# Nanobody variants against a DUF739 family protein

The site on this DUF739 family protein from Erysipelotrichales posed a mixed chemical problem: a binder had to cover exposed hydrophobic side chains while accommodating the charges, polar loops and backbone groups around them.

Target sequence: MGVRANTKISMEYTFDYSKLRGRIREICNTEEAWAVKMGFSDYTKSMRLNNKSNFKSNEIMRCCEILKINKEDIGLYFFTIKN

Starting nanobody (VHH): EVKLVESGGGLVQPGGSLRLSCAASGFTFSPDYMGWYRQTPGKQRDLVADIFLEDIISYGDSVKGRFTISRDNTKNTVYLQMNSLKPEDTAVYYCAAIRLYGPLYFYWGQGTQVTVSS

Structure prediction before any mutation:
């Protein structure tokens, strides 16, 4: 009987969206205005930005278009682990 | 059952090279995101390199130009070619995968030790 590699499924690791929130205010002035451009309800906005749900891939790409985020910076804005 | 299995770590001299591999299994569809993080004792896991979708690649500043990430979606495998290794690259390297379709899951491998020492 072999030893299987351990893979951890964890919701304890959340993303640090502080840079994303800063960019939202820089480009759109408010999170509410950004949510309108994204087609998000207030509920969806809150769920995404507070780590209650994750952005879908098409939402990340749309967000980058709206916020003028270069593709090479996606990891910085969306996939930075919060301490 | 989703599994991430890292391999390729080891002891290497400064200036040397290593290639890490991470084989992912148990996904019905390829993960939207695969990447490498590293952790030293007492510190948080830092992003090293990642691939979002098939071709959107990011690197941490300290490894840019020295490390190359690639992905073979036919095998659900991601690779990290590490060149010009420095002592500060010493860490446990973790493979990560994220499935953004359906329920969200952030998956980690067990880690592989990379030690850069004279």
């Amino acid at each position: 009987m072999g030893v299987r590699a351990n893979t951890k499924i964890s919701m304890e690791y959340t993303f640090d969206y502080s840079k994303l929130r800063g960019r939202i205010r820089e480009i759109c002035n408010t999170e509410e205005a950004w949510a309108v451009k994204m087609g998000f309800s207030d509920y969806t906005k809150s769920m995404r930005l507070n780590n209650k749900s994750n952005f879908k891939s098409n939402e990340i790409m749309r967000c980058c278009e709206i916020l003028k985020i270069n593709k090479e910076d996606i990891g910085l804005y969306f996939f930075t682990i919060k301490n | 059952e989703v599994k991430l299995v890292e391999s390729g770590g080891g002891l290497v001299q400064p200036g040397g090279s290593l290639r890490l591999s991470c084989a992912a299994s148990g996904f019905t569809f390829s993960p939207d995101y695969m990447g490498w993080y590293r952790q030293t004792p007492g510190k948080q896991r830092d992003l090293v390199a990642d691939i979002f979708l098939e071709d959107i690649i990011s690197y941490g500043d300290s490894v840019k130009g020295r490390f190359t990430i690639s992905r073979d979606n036919t095998k659900n495998t991601v690779y990290l070619q590490m060149n010009s290794l420095k002592p500060e690259d010493t860490a446990v390297y973790y493979c990560a995968a994220i499935r953004l379709y359906g329920p969200l899951y952030f998956y980690w491998g067990q880690g592989t030790q990379v030690t850069v020492s004279s």

All structures were modelled, so every effect on binding should be read as a prediction rather than a measurement. Numbering is sequential along each chain, not by an antibody scheme, and residues belong to the nanobody unless marked as the target's.

1. F52T replaced a CDR2 ring that lay against target S57, I60, I74 and F79. Predicted affinity decreased sharply, and the starting design was kept. The mutant could not be placed reliably; threonine was probably too small and polar for this largely hydrophobic patch.

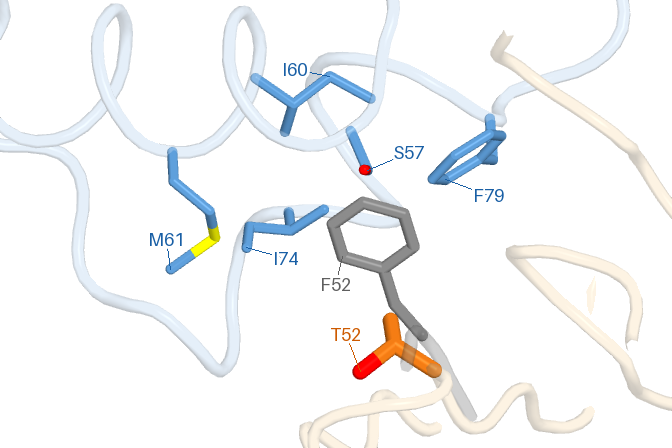
F52T overlaid on the earlier pose, with the old side chain gray, the new one orange and target S57, I60, M61, I74 and F79 blue. Dashes in these pictures mark polar contacts in a single prediction; the text goes by what most predictions agree on, which may be fewer bonds.

2. I56Q and S58D changed CDR2, where I56 touched target M61, K71 and I74, and S58 hydrogen-bonded to the backbone of target E72 and G75. This mutant was a poorer predicted binder and was dropped. No dependable pose emerged, but lost hydrophobic contact or a carboxylate near target E72 could have contributed.

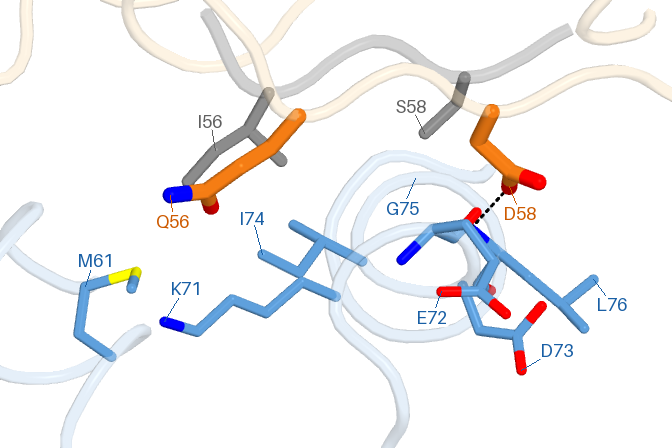
I56Q and S58D beside target M61 and K71 through L76.

3. S58Y removed the same backbone-bonding serine, while I98M altered a CDR3 contact with target F15 and F79. Predicted affinity increased, making this the best design so far. Y58 rested on target G75 and L76, and M98 on target F15 and N54, while framework L47 reached target F79 and L100 reached target K56. Broader packing may have outweighed the lost hydrogen bonds, although neither substitution was tested alone.

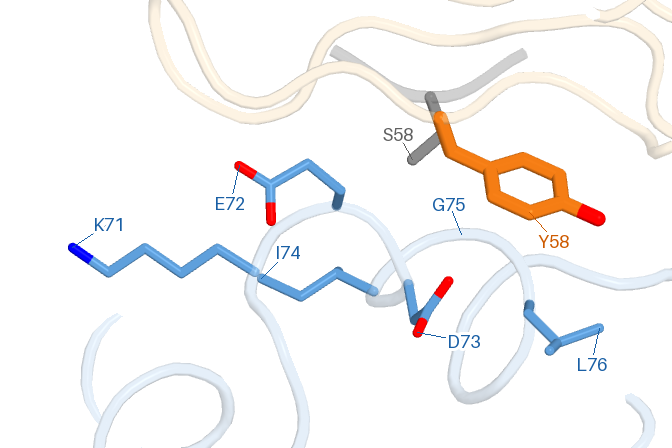
S58Y beside target K71 through L76.

4. F106Q put an amide in place of a CDR3 ring that touched target F15. The substitution was expected to enhance affinity and was carried forward. Q106 hydrogen-bonded to the backbone of target Y13, suggesting that this loop edge suited a polar partner. Elsewhere, D32 bonded to target S57, F52 reached target M61, and M98 traded target N54 for F79.

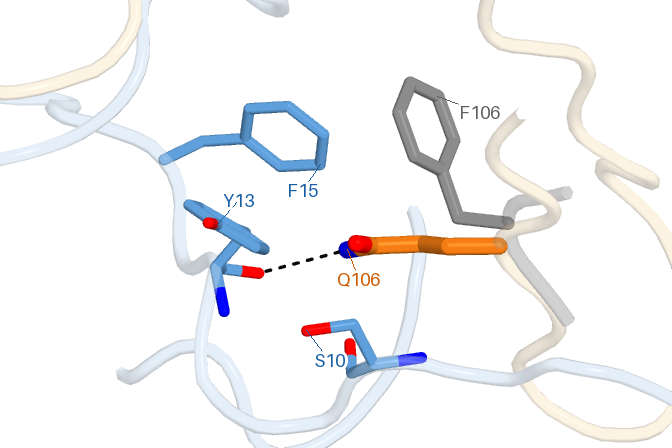
F106Q with target S10, Y13 and F15.

5. Y33W and F52H changed two rings that shared target F79, with F52 also covering target S57, I60, M61 and I74. The result was a far poorer predicted binder, and it was discarded. The nanobody adopted a different pose, with W33 bonding to the backbone of target E65 and touching target K68, and H52 against target E65. A bulkier indole and a more polar imidazole together may not have fitted the original patch.

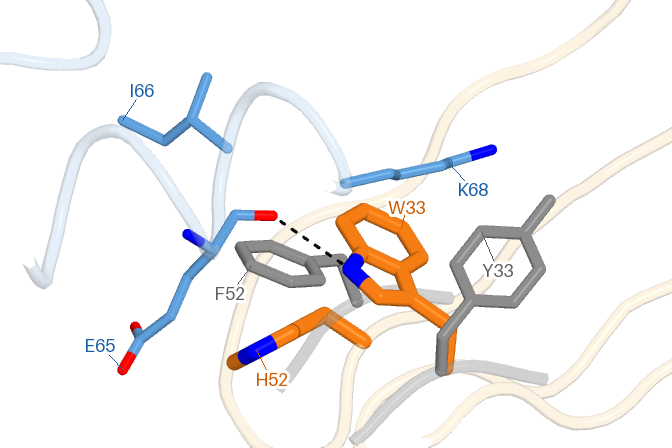
Y33W and F52H near target E65, I66 and K68, with the old binder overlaid on the new pose.

6. Y33I alone exchanged the CDR1 ring on target F79 for a branched aliphatic chain. Predicted affinity fell steeply, so tyrosine stayed. The model gave no trustworthy pose, and hydrophobicity alone seemed insufficient at this position.

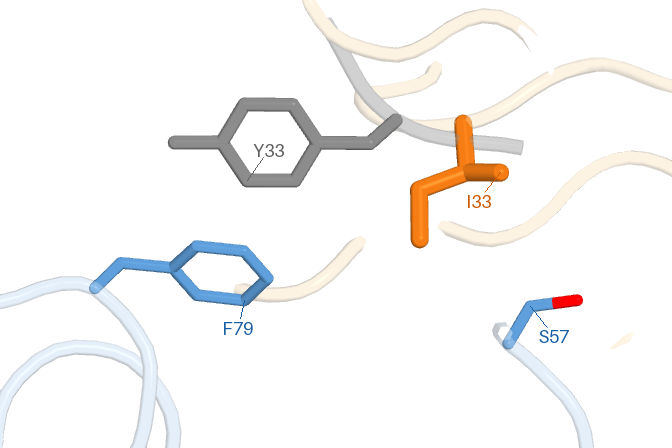
Y33I with target S57 and F79.

7. R99Q and Y107F altered CDR3, where R99 had no consistent partner and Y107 grazed target T7. Predicted affinity was essentially unchanged, and neither was kept. Q99 brushed target N54, F107 met target I9 and Q106 leaned on target Y13, apparently with little net benefit.

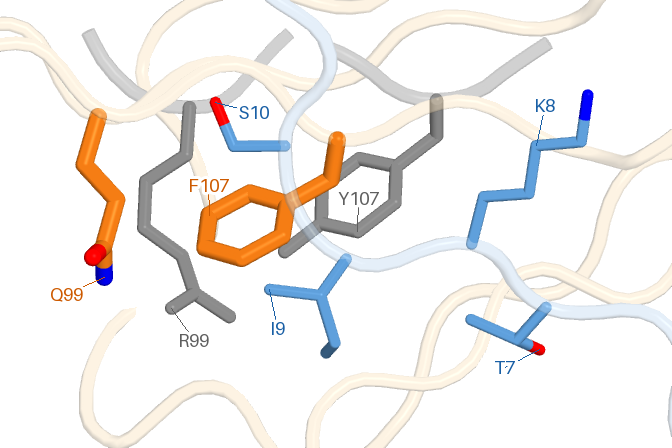
R99Q and Y107F with target T7, K8, I9 and S10.

8. Y33L replaced the ring on target F79, and I56V shortened a side chain touching target M61 and K71. The pair was expected to reduce affinity greatly and was set aside. L33 still met target F79, but M98 no longer did; V56 kept only target K71, and L100 lost a backbone hydrogen bond to target S57. Given Y33I, the missing tyrosine was a likely cause, though valine may have added to the cost.

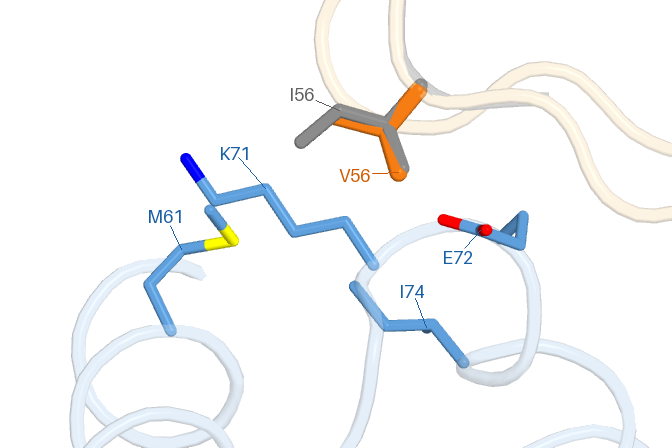
I56V with target M61, K71, E72 and I74.

9. Y58S removed the ring lying on target E72, G75 and L76, and Q106I removed the amide bonded to target Y13. Predicted affinity decreased, so Y58 and Q106 remained. S58 recovered its backbone hydrogen bonds and I106 touched target F15. These contacts resembled the starting arrangement and presumably did not repay the lost ring and amide.

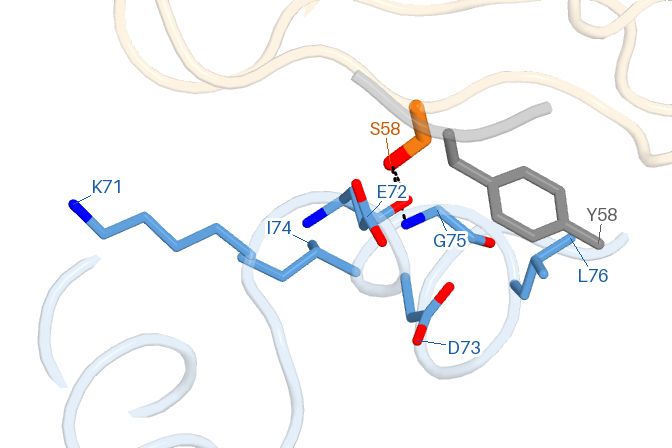
Y58S alongside target K71 through L76.

10. I57T changed a CDR2 residue that skimmed target E72, and Y101D a CDR3 residue with no lasting contact. This mutant was a better predicted binder and became the best design so far. T57 still only skimmed target E72, and D101 had no steady partner. Q106 gained packing against target Y13 and L100 lost its backbone bond to target S57, but the contacts did not explain the improvement.

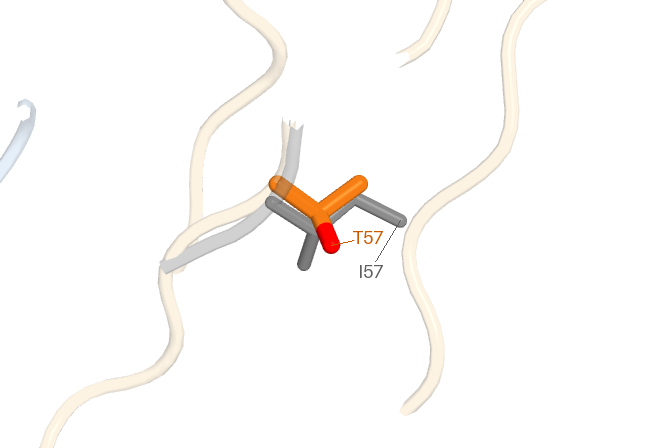
I57T, with no target residue close enough to be drawn.

11. F52H altered the ring covering target S57, I60, M61, I74 and F79, while T57K put a positive charge where threonine grazed target E72. A large decrease in predicted affinity ruled the pair out. No reliable pose was found. As with F52T, polarity in the hydrophobic patch was a plausible cause, although lysine's share was unknown.

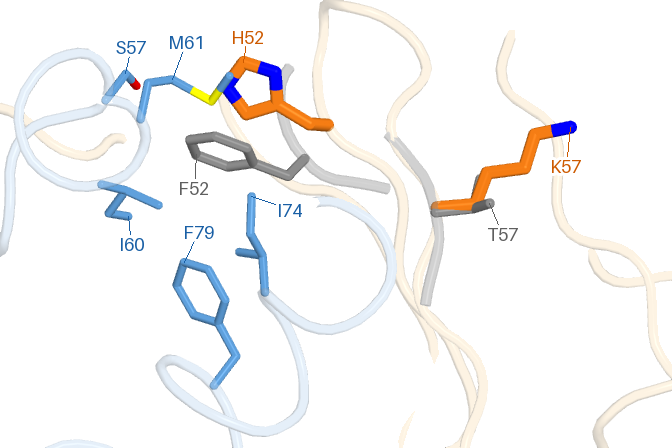
F52H and T57K overlaid on the earlier pose, with target S57, I60, M61, I74 and F79.

12. F52V trimmed that same ring, and P103Y replaced a CDR3 proline whose backbone bonded to target N54. Predicted affinity held about level, and the best design so far stood. V52 only brushed target M61, I74 and F79, while Y103 kept the bond. New backbone hydrogen bonds joined L100 to target S57 and G102 to target N54. Valine may have been tolerated because it was nonpolar, or CDR3 may have compensated.

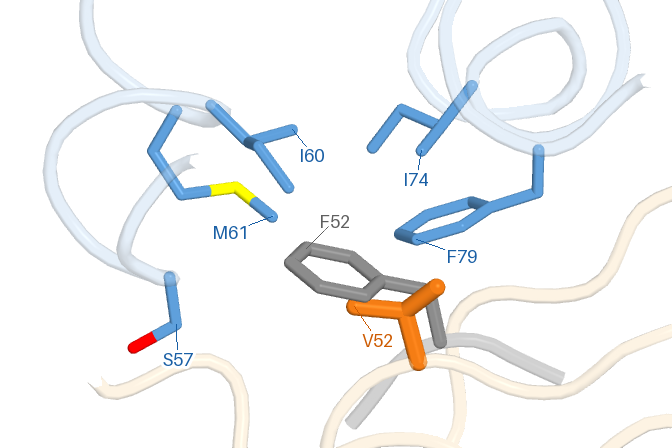
F52V with target S57, I60, M61, I74 and F79.

13. I56Q made the contact with target M61 and K71 polar, and G102L enlarged a CDR3 glycine lightly touching target N54. Together they were expected to reduce affinity, and both were dropped. Q56 retained only target K71, and L102 gained no new partner. Every substitution tried at position 56 had accompanied a decline, suggesting that isoleucine's reach to target M61 mattered, though none was made alone.

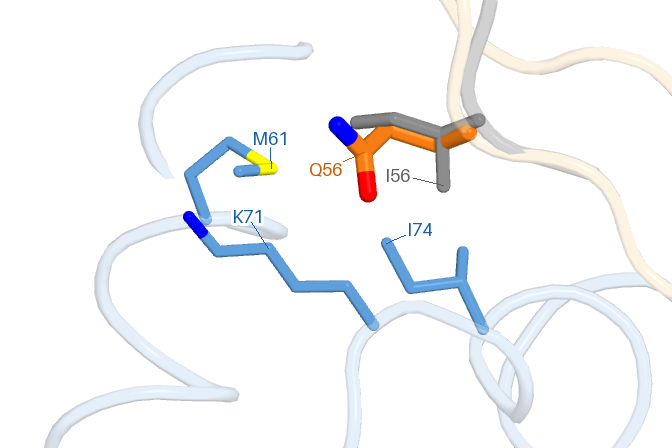
I56Q with target M61, K71 and I74.

14. Y33R and Y105I replaced tyrosines resting on target F79 and I9, respectively. The mutant was a much poorer predicted binder and went no further. R33 still lay against target F79, I105 only grazed target I9 and M11, and Q106 lost its bond to target Y13. As with leucine at position 33, merely reaching target F79 seemed insufficient, although a loosened CDR3 could also have been responsible.

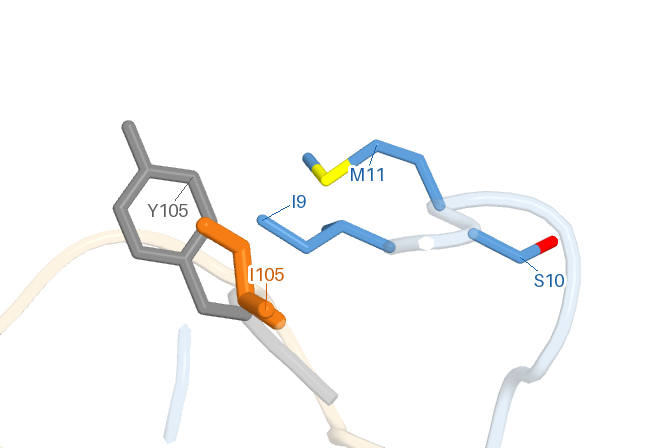
Y105I with target I9, S10 and M11.

15. L100R introduced a charge where leucine nestled against target N54, K56 and F79, and G102F added a ring where glycine skimmed target N54. Predicted affinity decreased greatly, and neither was retained. The complex could not be modelled with confidence. Arginine may have been costly to bury near target K56, or the loop may have needed glycine's flexibility.

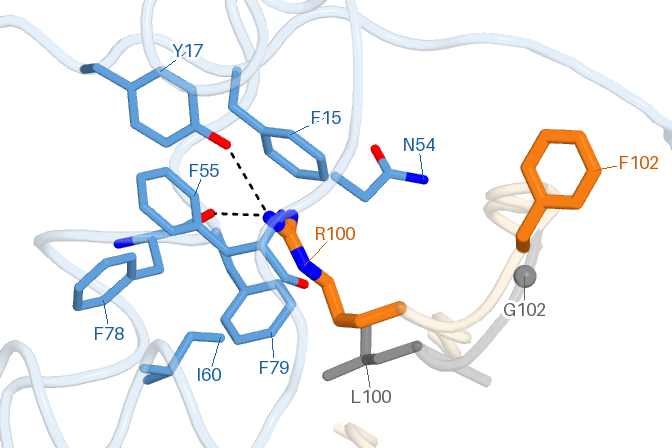
L100R and G102F with target F15, N54, F55, I60 and F79.

16. L53G deleted a CDR2 side chain in marginal contact with target S57. The expected effect on affinity was negligible, and leucine stayed. G53 made no consistent contact and Y58 lost target D73, so both interactions appeared dispensable.

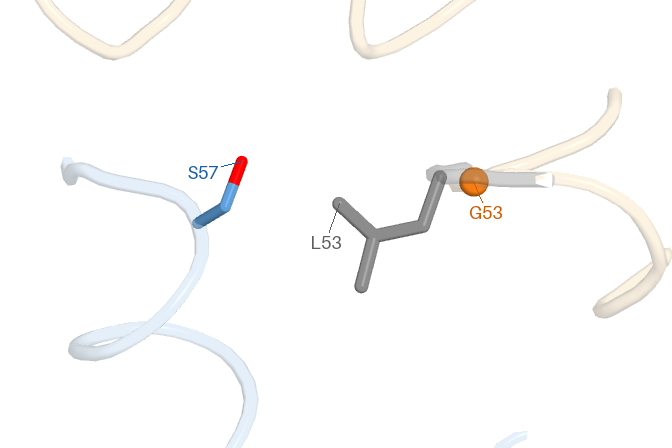
L53G beside target S57.

17. Y58E replaced the ring spanning target E72, D73, G75 and L76. L104V shortened a CDR3 residue that touched target K52, S53 and N54 and bonded through its backbone to target S10. This far poorer predicted binder was discarded. E58 held only target G75, through packing and a backbone hydrogen bond, and V104 kept only target N54. Lost packing and repulsion from target E72 and D73 were likely contributors.

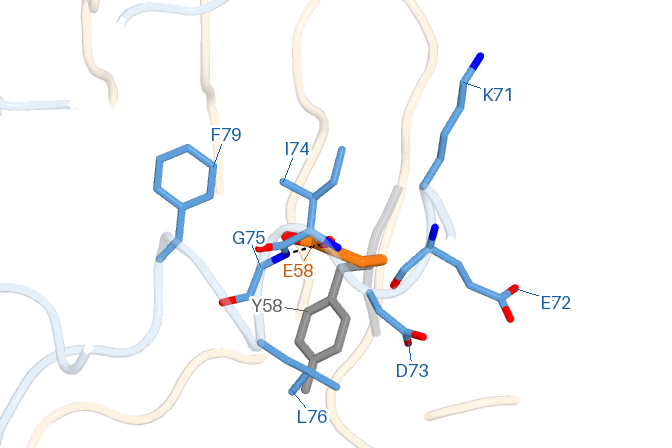
Y58E with target K71 through L76 and F79.

18. D32T in CDR1 and L53I in CDR2 changed two residues at the fringe of target S57. Predicted affinity decreased, leaving the best design so far in place. T32 still grazed target S57, I53 reached target M61 and D101 formed hydrogen bonds to target S57, while Y58 lost target E72. These shifts offered no clear explanation.

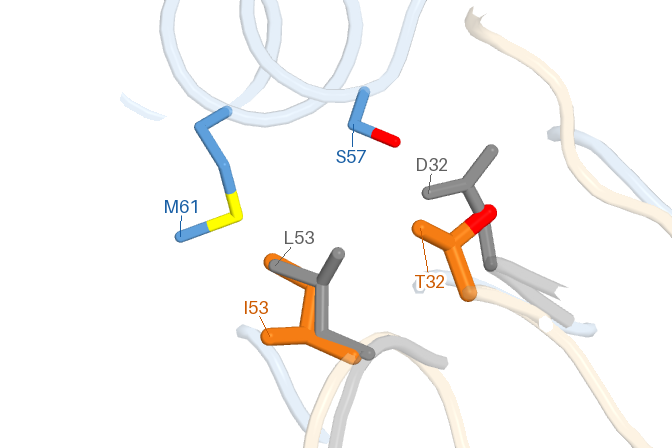
D32T and L53I with target S57 and M61.

19. L104N placed an amide where leucine met target K52, S53 and N54 and its backbone bonded to target S10. The mutant was a comparable predicted binder and was not adopted. N104 kept only target N54, while D101 gained hydrogen bonds to target S57. Either these offset the loss or leucine's contacts mattered little, which would point toward Y58E as the larger problem in mutant 17.

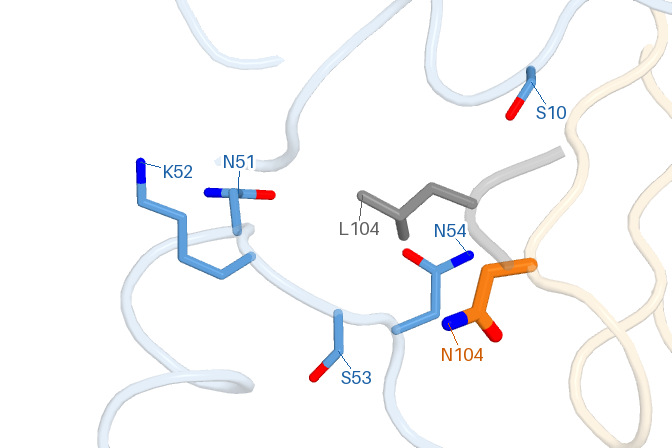
L104N with target S10 and N51 through N54.

The best design overall was mutant 10, carrying I57T, S58Y, I98M, Y101D and F106Q. It was a far better predicted binder than the start, with a confidently modelled interface.

Final sequence: EVKLVESGGGLVQPGGSLRLSCAASGFTFSPDYMGWYRQTPGKQRDLVADIFLEDITYYGDSVKGRFTISRDNTKNTVYLQMNSLKPEDTAVYYCAAMRLDGPLYQYWGQGTQVTVSS

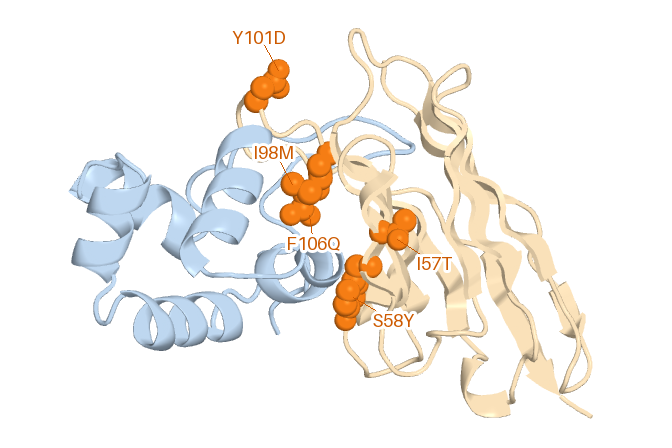
The final complex, with the target pale blue, the nanobody pale orange and side chains that differ from the start as orange spheres.

Against this target, the predictions favored a hydrophobic core around target F79, formed by Y33, L47, F52, M98 and L100. Tyrosine was preferred at 33, where every mutant fared far worse. Position 52 suited a nonpolar side chain, with valine matching phenylalanine when paired with P103Y. Along the target's helices, the favored residues were isoleucine at 56 against target M61 and K71, and tyrosine at 58 over target G75 and L76.

At the loop edge, the models preferred glutamine at 106, hydrogen-bonded to the backbone of target Y13. Framework Y37, R45 and W108 together covered target Y13 and I81 but were never varied. T57 and D101 helped as a pair for unclear reasons, and positions 53 and 104 tolerated some change. The predictions argued against replacing Y33 or making 52 polar and, on the weaker evidence of paired substitutions, against a shorter or polar residue at 56, an acid at 58, arginine at 100 and bulk at 102.